# Fitting a minibinder to the loops of a cupredoxin domain

A binding site made of loops poses a mixed chemical problem: hydrophobic side chains need covering, while the charges and exposed backbone between them need polar partners or access to water. The target here, a cupredoxin domain-containing protein from Sphingomonadaceae, presented such a surface to a 74-residue minibinder. All structures and binding effects were computed, not measured.

Target sequence: MAWSRAIAHVSVAAVLFAVTGEAAGESVSGRQSRTFTIVIDKMAFGSASPDLRVGDAVVWINRDLFRHTATALDKSFDVDLEPGKSARITLTRPGVIAFVCRYHPGMKGKLQVHERR

Starting binder: QEEEEEEEEEEERIMQQLYLMMKDFKENGEKKNAPPYEKQMNELVKKLPKDSPFRKAKPKDFDRALDEFYKKKQ

Predicted starting complex, target first:
Amino acid sequence: MAWSRAIAHVSVAAVLFAVTGEAAGESVSGRQSRTFTIVIDKMAFGSASPDLRVGDAVVWINRDLFRHTATALDKSFDVDLEPGKSARITLTRPGVIAFVCRYHPGMKGKLQVHERR
Amino acid sequence: QEEEEEEEEEEERIMQQLYLMMKDFKENGEKKNAPPYEKQMNELVKKLPKDSPFRKAKPKDFDRALDEFYKKKQ
């Protein structure tokens, strides 16, 4: 039975803030949710932004040719991605959140999620 | 000629993915709930050109070839 057509319309809106001339001292607006992307490639999770906060979204993109998950150990998120797929989550808990791929034991990562201001 | 270059790039990508999968298995072991490594690799090997020597290599021979292939990419 293959109705893995779970209707997850995951639109990756790459909101590119064309921040020209960004030097230092970026302002933290107080604040709209932002969307960050973590790419899974080469059997590894891409780097997470150090600025994640509760309420922000993370879009996970699997650019590998194997199925991967990004599964939080505290169960606050779990995305399961066939090759080429993506999914969006909203961060709900502050702190350091360790996560793994459930299929590939060497694939681990951490998010640092700050409190909402 | 562009098609041949694209096929070579895809073959390289497939080989790199196979290498990284094998390395994960050898260093970390197989998870109980994951599909067997061999099954995962066989599905990807089928995307190689059908005359590729890697389609029929056994895992141990494949690991050495992949290691050399991957290191040349650096």

The binder's first helix ran across the target's K42, M43, L65, F66 and H104. The following loop reached the target's Y103 and P105, and the second helix added further cover. Each trial made several substitutions in the template, meaning the best design so far. Residues belong to the binder unless marked as the target's.

## Trial 1: M21L, N28Q, K31H

M21, in the first helix, lay against the target's M43, F66 and H104, while N28 and the loop residue K31 touched the target's P105. Predicted binding was weaker after these substitutions. Q28 and H31 kept the proline contact, but the shorter L21 only grazed its partners, which may have loosened the fit.

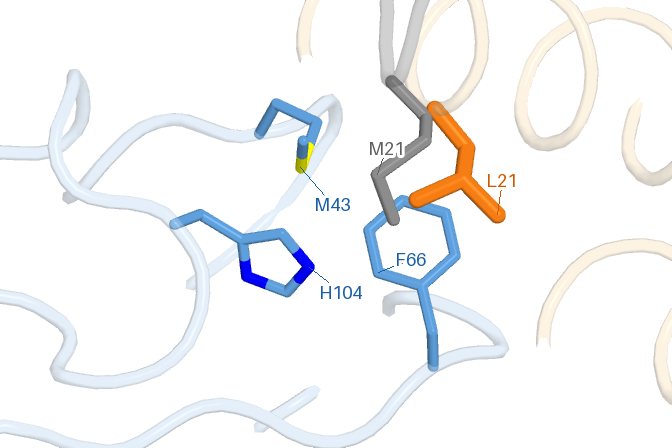
M21L beside the target's M43, F66 and H104, with the old side chain gray, the new one orange and target residues blue. These views use one predicted model apiece and draw its polar contacts as dashes; the text follows the consensus of the predictions, so the two can differ.

## Trial 2: L18G, N28H, K31F, P59A

N28 and K31 again started on the target's P105; L18 brushed the target's F66, and P59 had no steady contact. By the model, this variant was more likely to bind, and it became the template. H28 covered the target's P105 and G106, and F31 spread across the target's R102, Y103 and P105. G18 and A59 stayed clear. Flat rings plausibly suited this proline and tyrosine patch, though no substitution was tested alone.

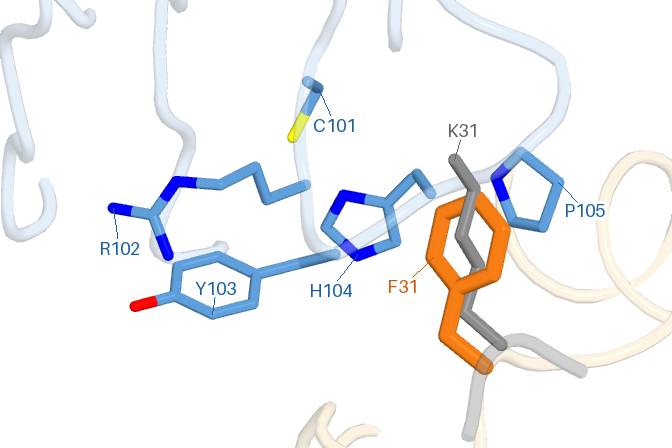
K31F with the target's R102, Y103 and P105.

## Trial 3: D24S, E30T, F31L

D24, in the first helix, touched the target's M43 and H104 and hydrogen-bonded to the backbone of its G106. E30 skimmed the target's P105 beside F31. Predicted binding weakened. S24 bonded to that proline's backbone, T30 lost contact, and L31 reached only the proline, suggesting that leucine covered too little surface.

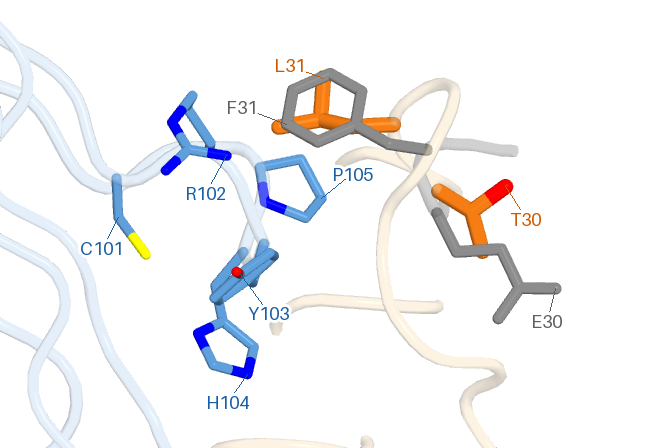
F31L and E30T near the target's R102, Y103 and P105.

## Trial 4: D24S, P35K, K47M

Alongside D24, this trial replaced P35, which rested on the target's Y103, and K47, which reached the target's L65 from the second helix. The variant was less likely to bind, by the model. S24 again found the target's P105 backbone and M47 kept its contact, but K35 and A34 both left the tyrosine. Losing proline's rigidity may have unsettled the loop.

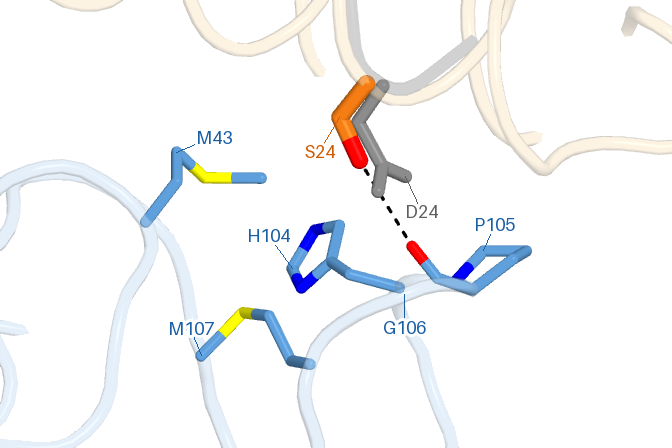
D24S near the target's M43, H104, P105 and G106.

## Trial 5: Q17F, A34N, L44Y

Q17, in the first helix, hydrogen-bonded to the target's D64 and L65 backbone. A34 touched the target's Y103, and L44, in the second helix, covered the target's L65 and F66. Predicted binding was far weaker, with no reliable placement of the binder. Phenylalanine could not supply glutamine's hydrogen bonds, and tyrosine may have crowded the space leucine had filled.

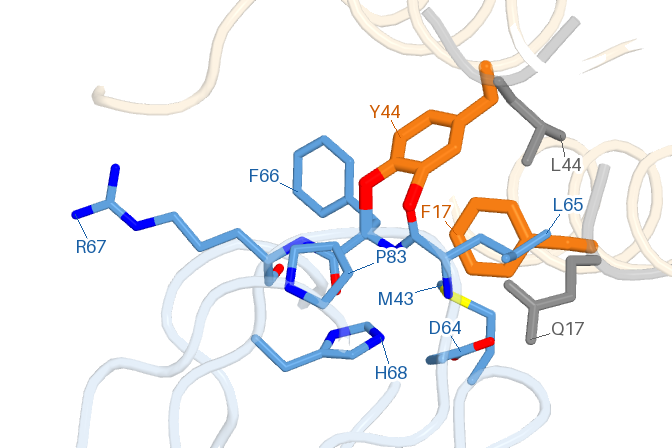
Q17F and L44Y around the target's D64, L65 and F66.

## Trial 6: R13W, G29E, F31W

R13, in the first helix, bonded to the target's R63 backbone and leaned on its L65. G29 grazed the target's P105 near F31. The model gave weaker binding. W13 retained only the leucine contact, and neither E29 nor W31 held the target. The lost hydrogen bond or the disengaged loop could have been responsible.

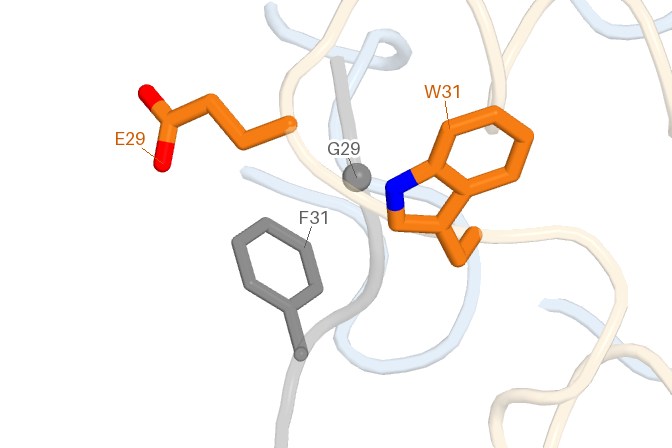
F31W and G29E, with the old binder laid onto the new pose and no target residue near enough to draw.

## Trial 7: L20I, H28D, F31Q

L20, in the first helix, sat against the target's K42 and M43, while H28 and F31 flanked the target's P105. This combination was far less likely to bind, by the model, and yielded no trustworthy pose. Replacing both rings with polar groups probably removed much of the cover over the proline.

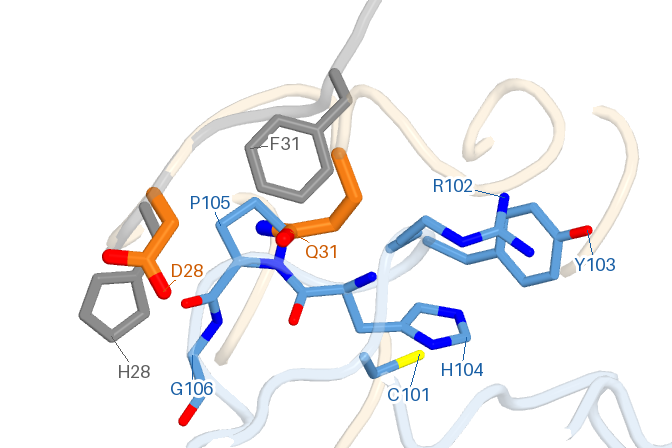
F31Q and H28D laid onto the earlier pose, near the target's Y103, P105 and G106.

## Trial 8: I14L, D24S, K47M

I14 and K47 met the target's L65 from different helices, and D24 bonded to the target's G106 backbone. Predicted binding fell sharply. L14 kept its contact, whereas M47 barely reached the leucine and S24 just skimmed the target's M43. These modest losses did not readily explain so large a drop.

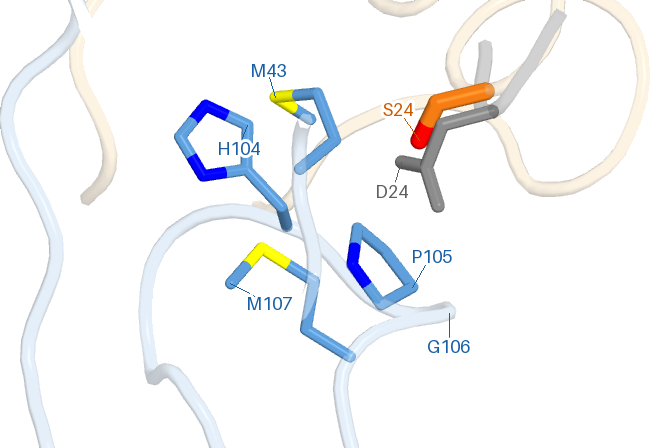
D24S with the target's M43, H104 and G106.

## Trial 9: Q17E, D24E, E30D

Q17 and D24 both made hydrogen bonds to the target, while E30 was peripheral. Predicted binding was essentially unchanged, and the template was kept. E24 preserved aspartate's contacts and D30 stayed clear. E17 sat near the target's acidic D41 and D64 but bonded to its K42 backbone, and R13 gained a salt bridge to the target's D41. The gains may have offset the repulsion.

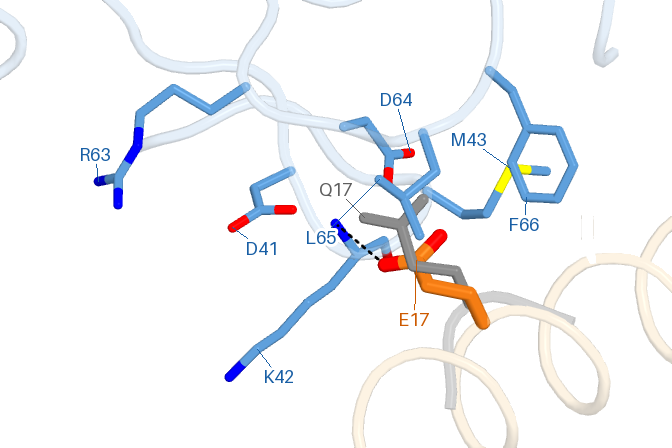
Q17E among the target's D41, K42, D64 and L65.

## Trial 10: M21L, D24S, N33T

M21 and D24 shared the target's M43 and H104; N33, in the loop, had no steady partner. Predicted binding was stronger, making this the new template. L21 settled on the target's F66, which Q17 also regained, while S24 only brushed the target's M43 and T33 remained free. The contacts offered no clear explanation. M21L and D24S had each appeared in poorer variants, so their pairing, or the threonine, may have mattered.

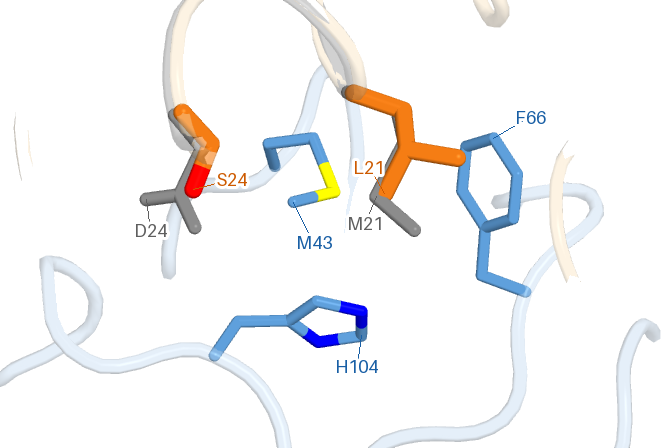
D24S and M21L near the target's M43, F66 and H104, with the old binder laid onto the new pose.

## Trial 11: Q16E, F31K, P36V

Of these residues, only F31 held the target steadily, through the target's R102, Y103 and P105. By the model, the variant was much less likely to bind. The pose shifted, K31 made no contact, and E16 grazed the target's K42. V36 reached the target's Y103 as A34 and P35 left it. Losing both the ring and a proline probably disrupted the loop.

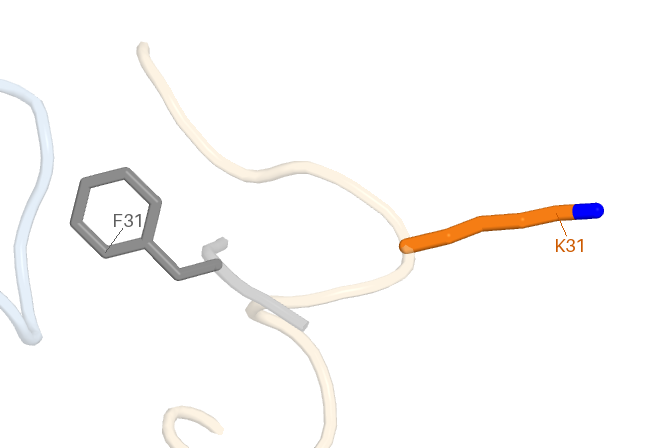
F31K, with the old binder laid onto the new pose and no target residue near enough to draw.

## Trial 12: L20K, A34P, L66K, D67A

L20 touched the target's K42 and M43, and A34 the target's Y103; the binder's L66 and D67 lay off the interface in the third helix. Weaker binding was predicted. K20 kept both contacts, P34 scarcely met the tyrosine, and Q17 lost its backbone bond. Placing one lysine beside another may also have carried a cost.

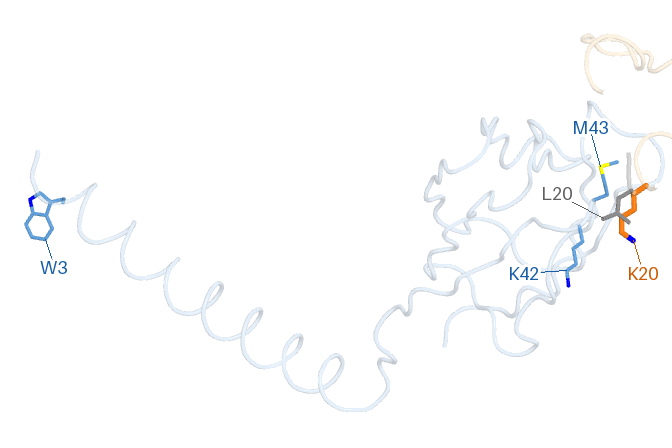
L20K beside the target's K42 and M43.

## Trial 13: Y37E, F54L, K58M

Neither Y37, in the second helix, nor F54 and K58, in the following loop, touched the target steadily. Predicted binding was much weaker, and no dependable pose emerged. Interface contacts could not explain this; the two aromatic residues may have supported the binder's own fold.

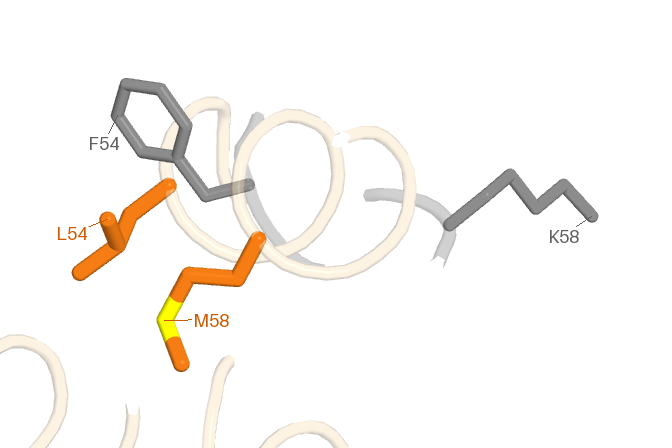
F54L and K58M laid onto the earlier pose, with no target residue near enough to draw.

## Trial 14: I14V, S24Q, E30D, P35W

I14 rested on the target's L65 and P35 on its Y103, while S24 and E30 made only glancing contacts. The variant came out less likely to bind, by the model. V14 kept its partner, Q24 bonded to the target's G106 backbone, and W35 reached the target's R67 and Y103. However, the pose shifted and F31 and A34 left that tyrosine, perhaps displaced by the bulky tryptophan.

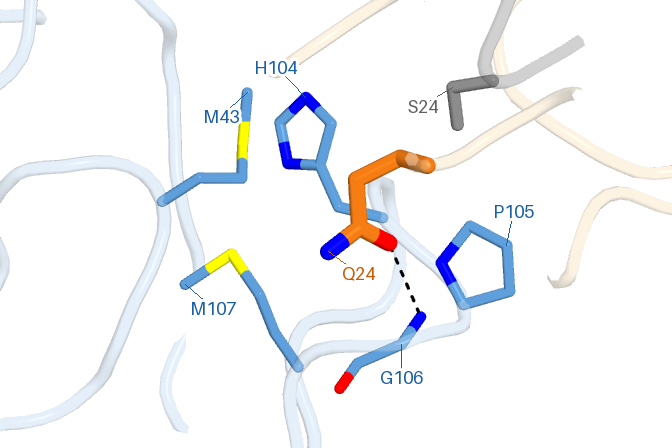
S24Q near the target's M43, H104 and G106.

## Trial 15: L20E, E30M, L44N, K47V

L20 covered the target's M43, L44 and K47 lay on its L65, and E30 skimmed its P105. Predicted binding dropped steeply, leaving no credible pose. Turning two interface leucines polar probably stripped hydrophobic cover from both helices.

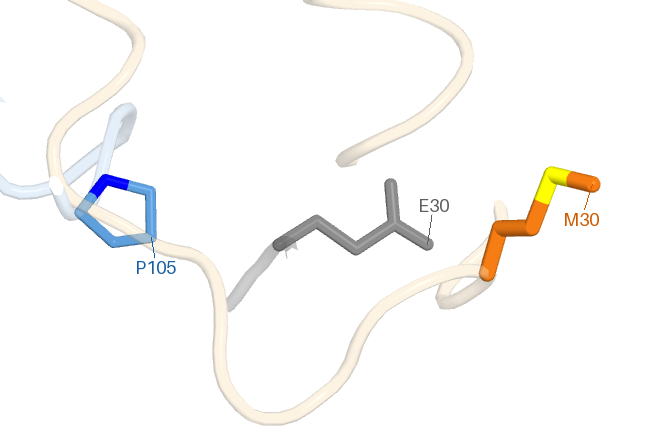
E30M laid onto the earlier pose, near the target's P105.

## Trial 16: Y19H, Q40F, K47Y

Q40, in the second helix, hydrogen-bonded to the target's H104, and K47 touched the target's L65; Y19 had no steady contact. The model made binding far less likely and could not place the binder with confidence. Phenylalanine removed a polar partner for the histidine, and the two new rings on the second helix may have crowded the interface.

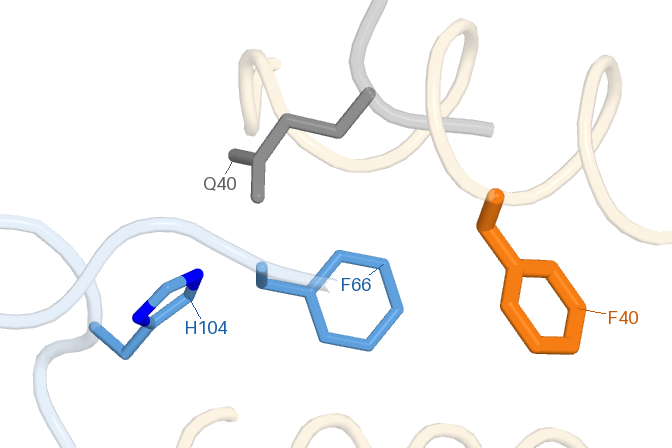
Q40F laid onto the earlier pose, beside the target's F66 and H104.

## Trial 17: R13A, L20H, S24N, F31W

R13 held the target's R63 backbone, L20 and S24 adjoined its M43, and F31 spanned its R102, Y103 and P105. Predicted binding was weaker. H20 kept leucine's contacts and N24 bonded to the target's P105 backbone, but A13 touched nothing and W31 missed the target's R102. As in trial 6, removing arginine's hydrogen bond may have contributed.

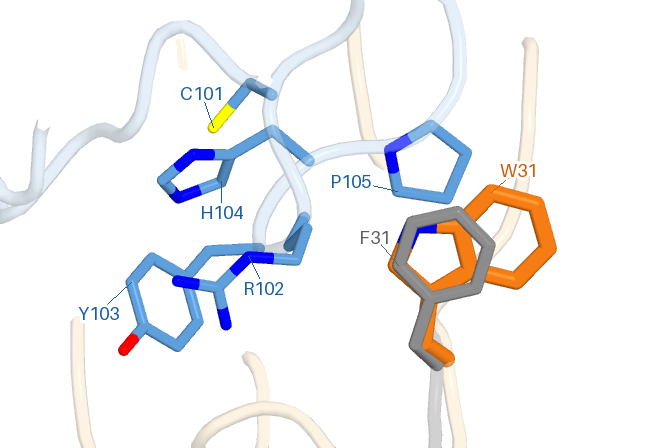
F31W with the target's R102, Y103 and P105.

## The resulting design

The best design came from trial 10 and carried L18G, M21L, D24S, N28H, K31F, N33T and P59A. Its predicted binding was far stronger than the starting binder's, with a confidently modelled interface.

Final binder: QEEEEEEEEEEERIMQQGYLLMKSFKEHGEFKTAPPYEKQMNELVKKLPKDSPFRKAKAKDFDRALDEFYKKKQ

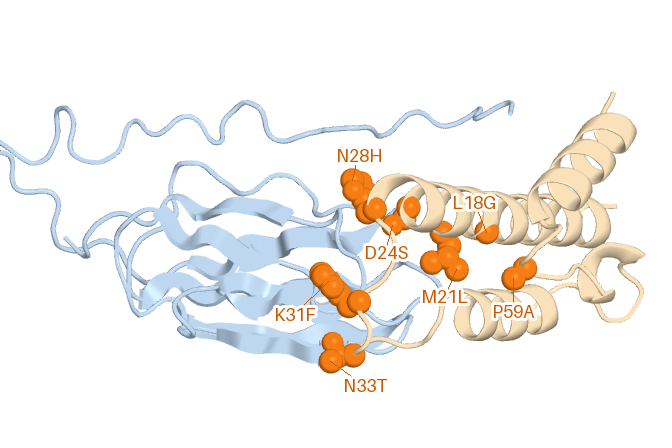
The final complex, with the target pale blue, the binder pale orange and the side chains changed from the start as orange spheres.

## What this target wants

The predictions favored aliphatic side chains over the target's M43, L65 and F66, supplied by I14, L20, L21 and L44 with help from K47. Around these, they favored hydrogen-bonding partners: R13 for the target's R63 backbone, Q17 for its D64 and L65 backbone, and Q40 for its H104. Glutamate was tolerated at 17 in one combination. Serine at 24 depended on context, and the best design had no hydrogen bond there.

Over the target's R102, Y103 and P105, the predictions favored modest rings, H28 and F31, with compact A34 and rigid P35 against the tyrosine. Every variant that replaced F31 fared worse. Also disfavored were polar replacements for L20 or L44, aromatics in place of the hydrogen-bonding residues, and changes to aromatics that might support the fold. Because substitutions always came in groups, these preferences remained inferences about individual positions.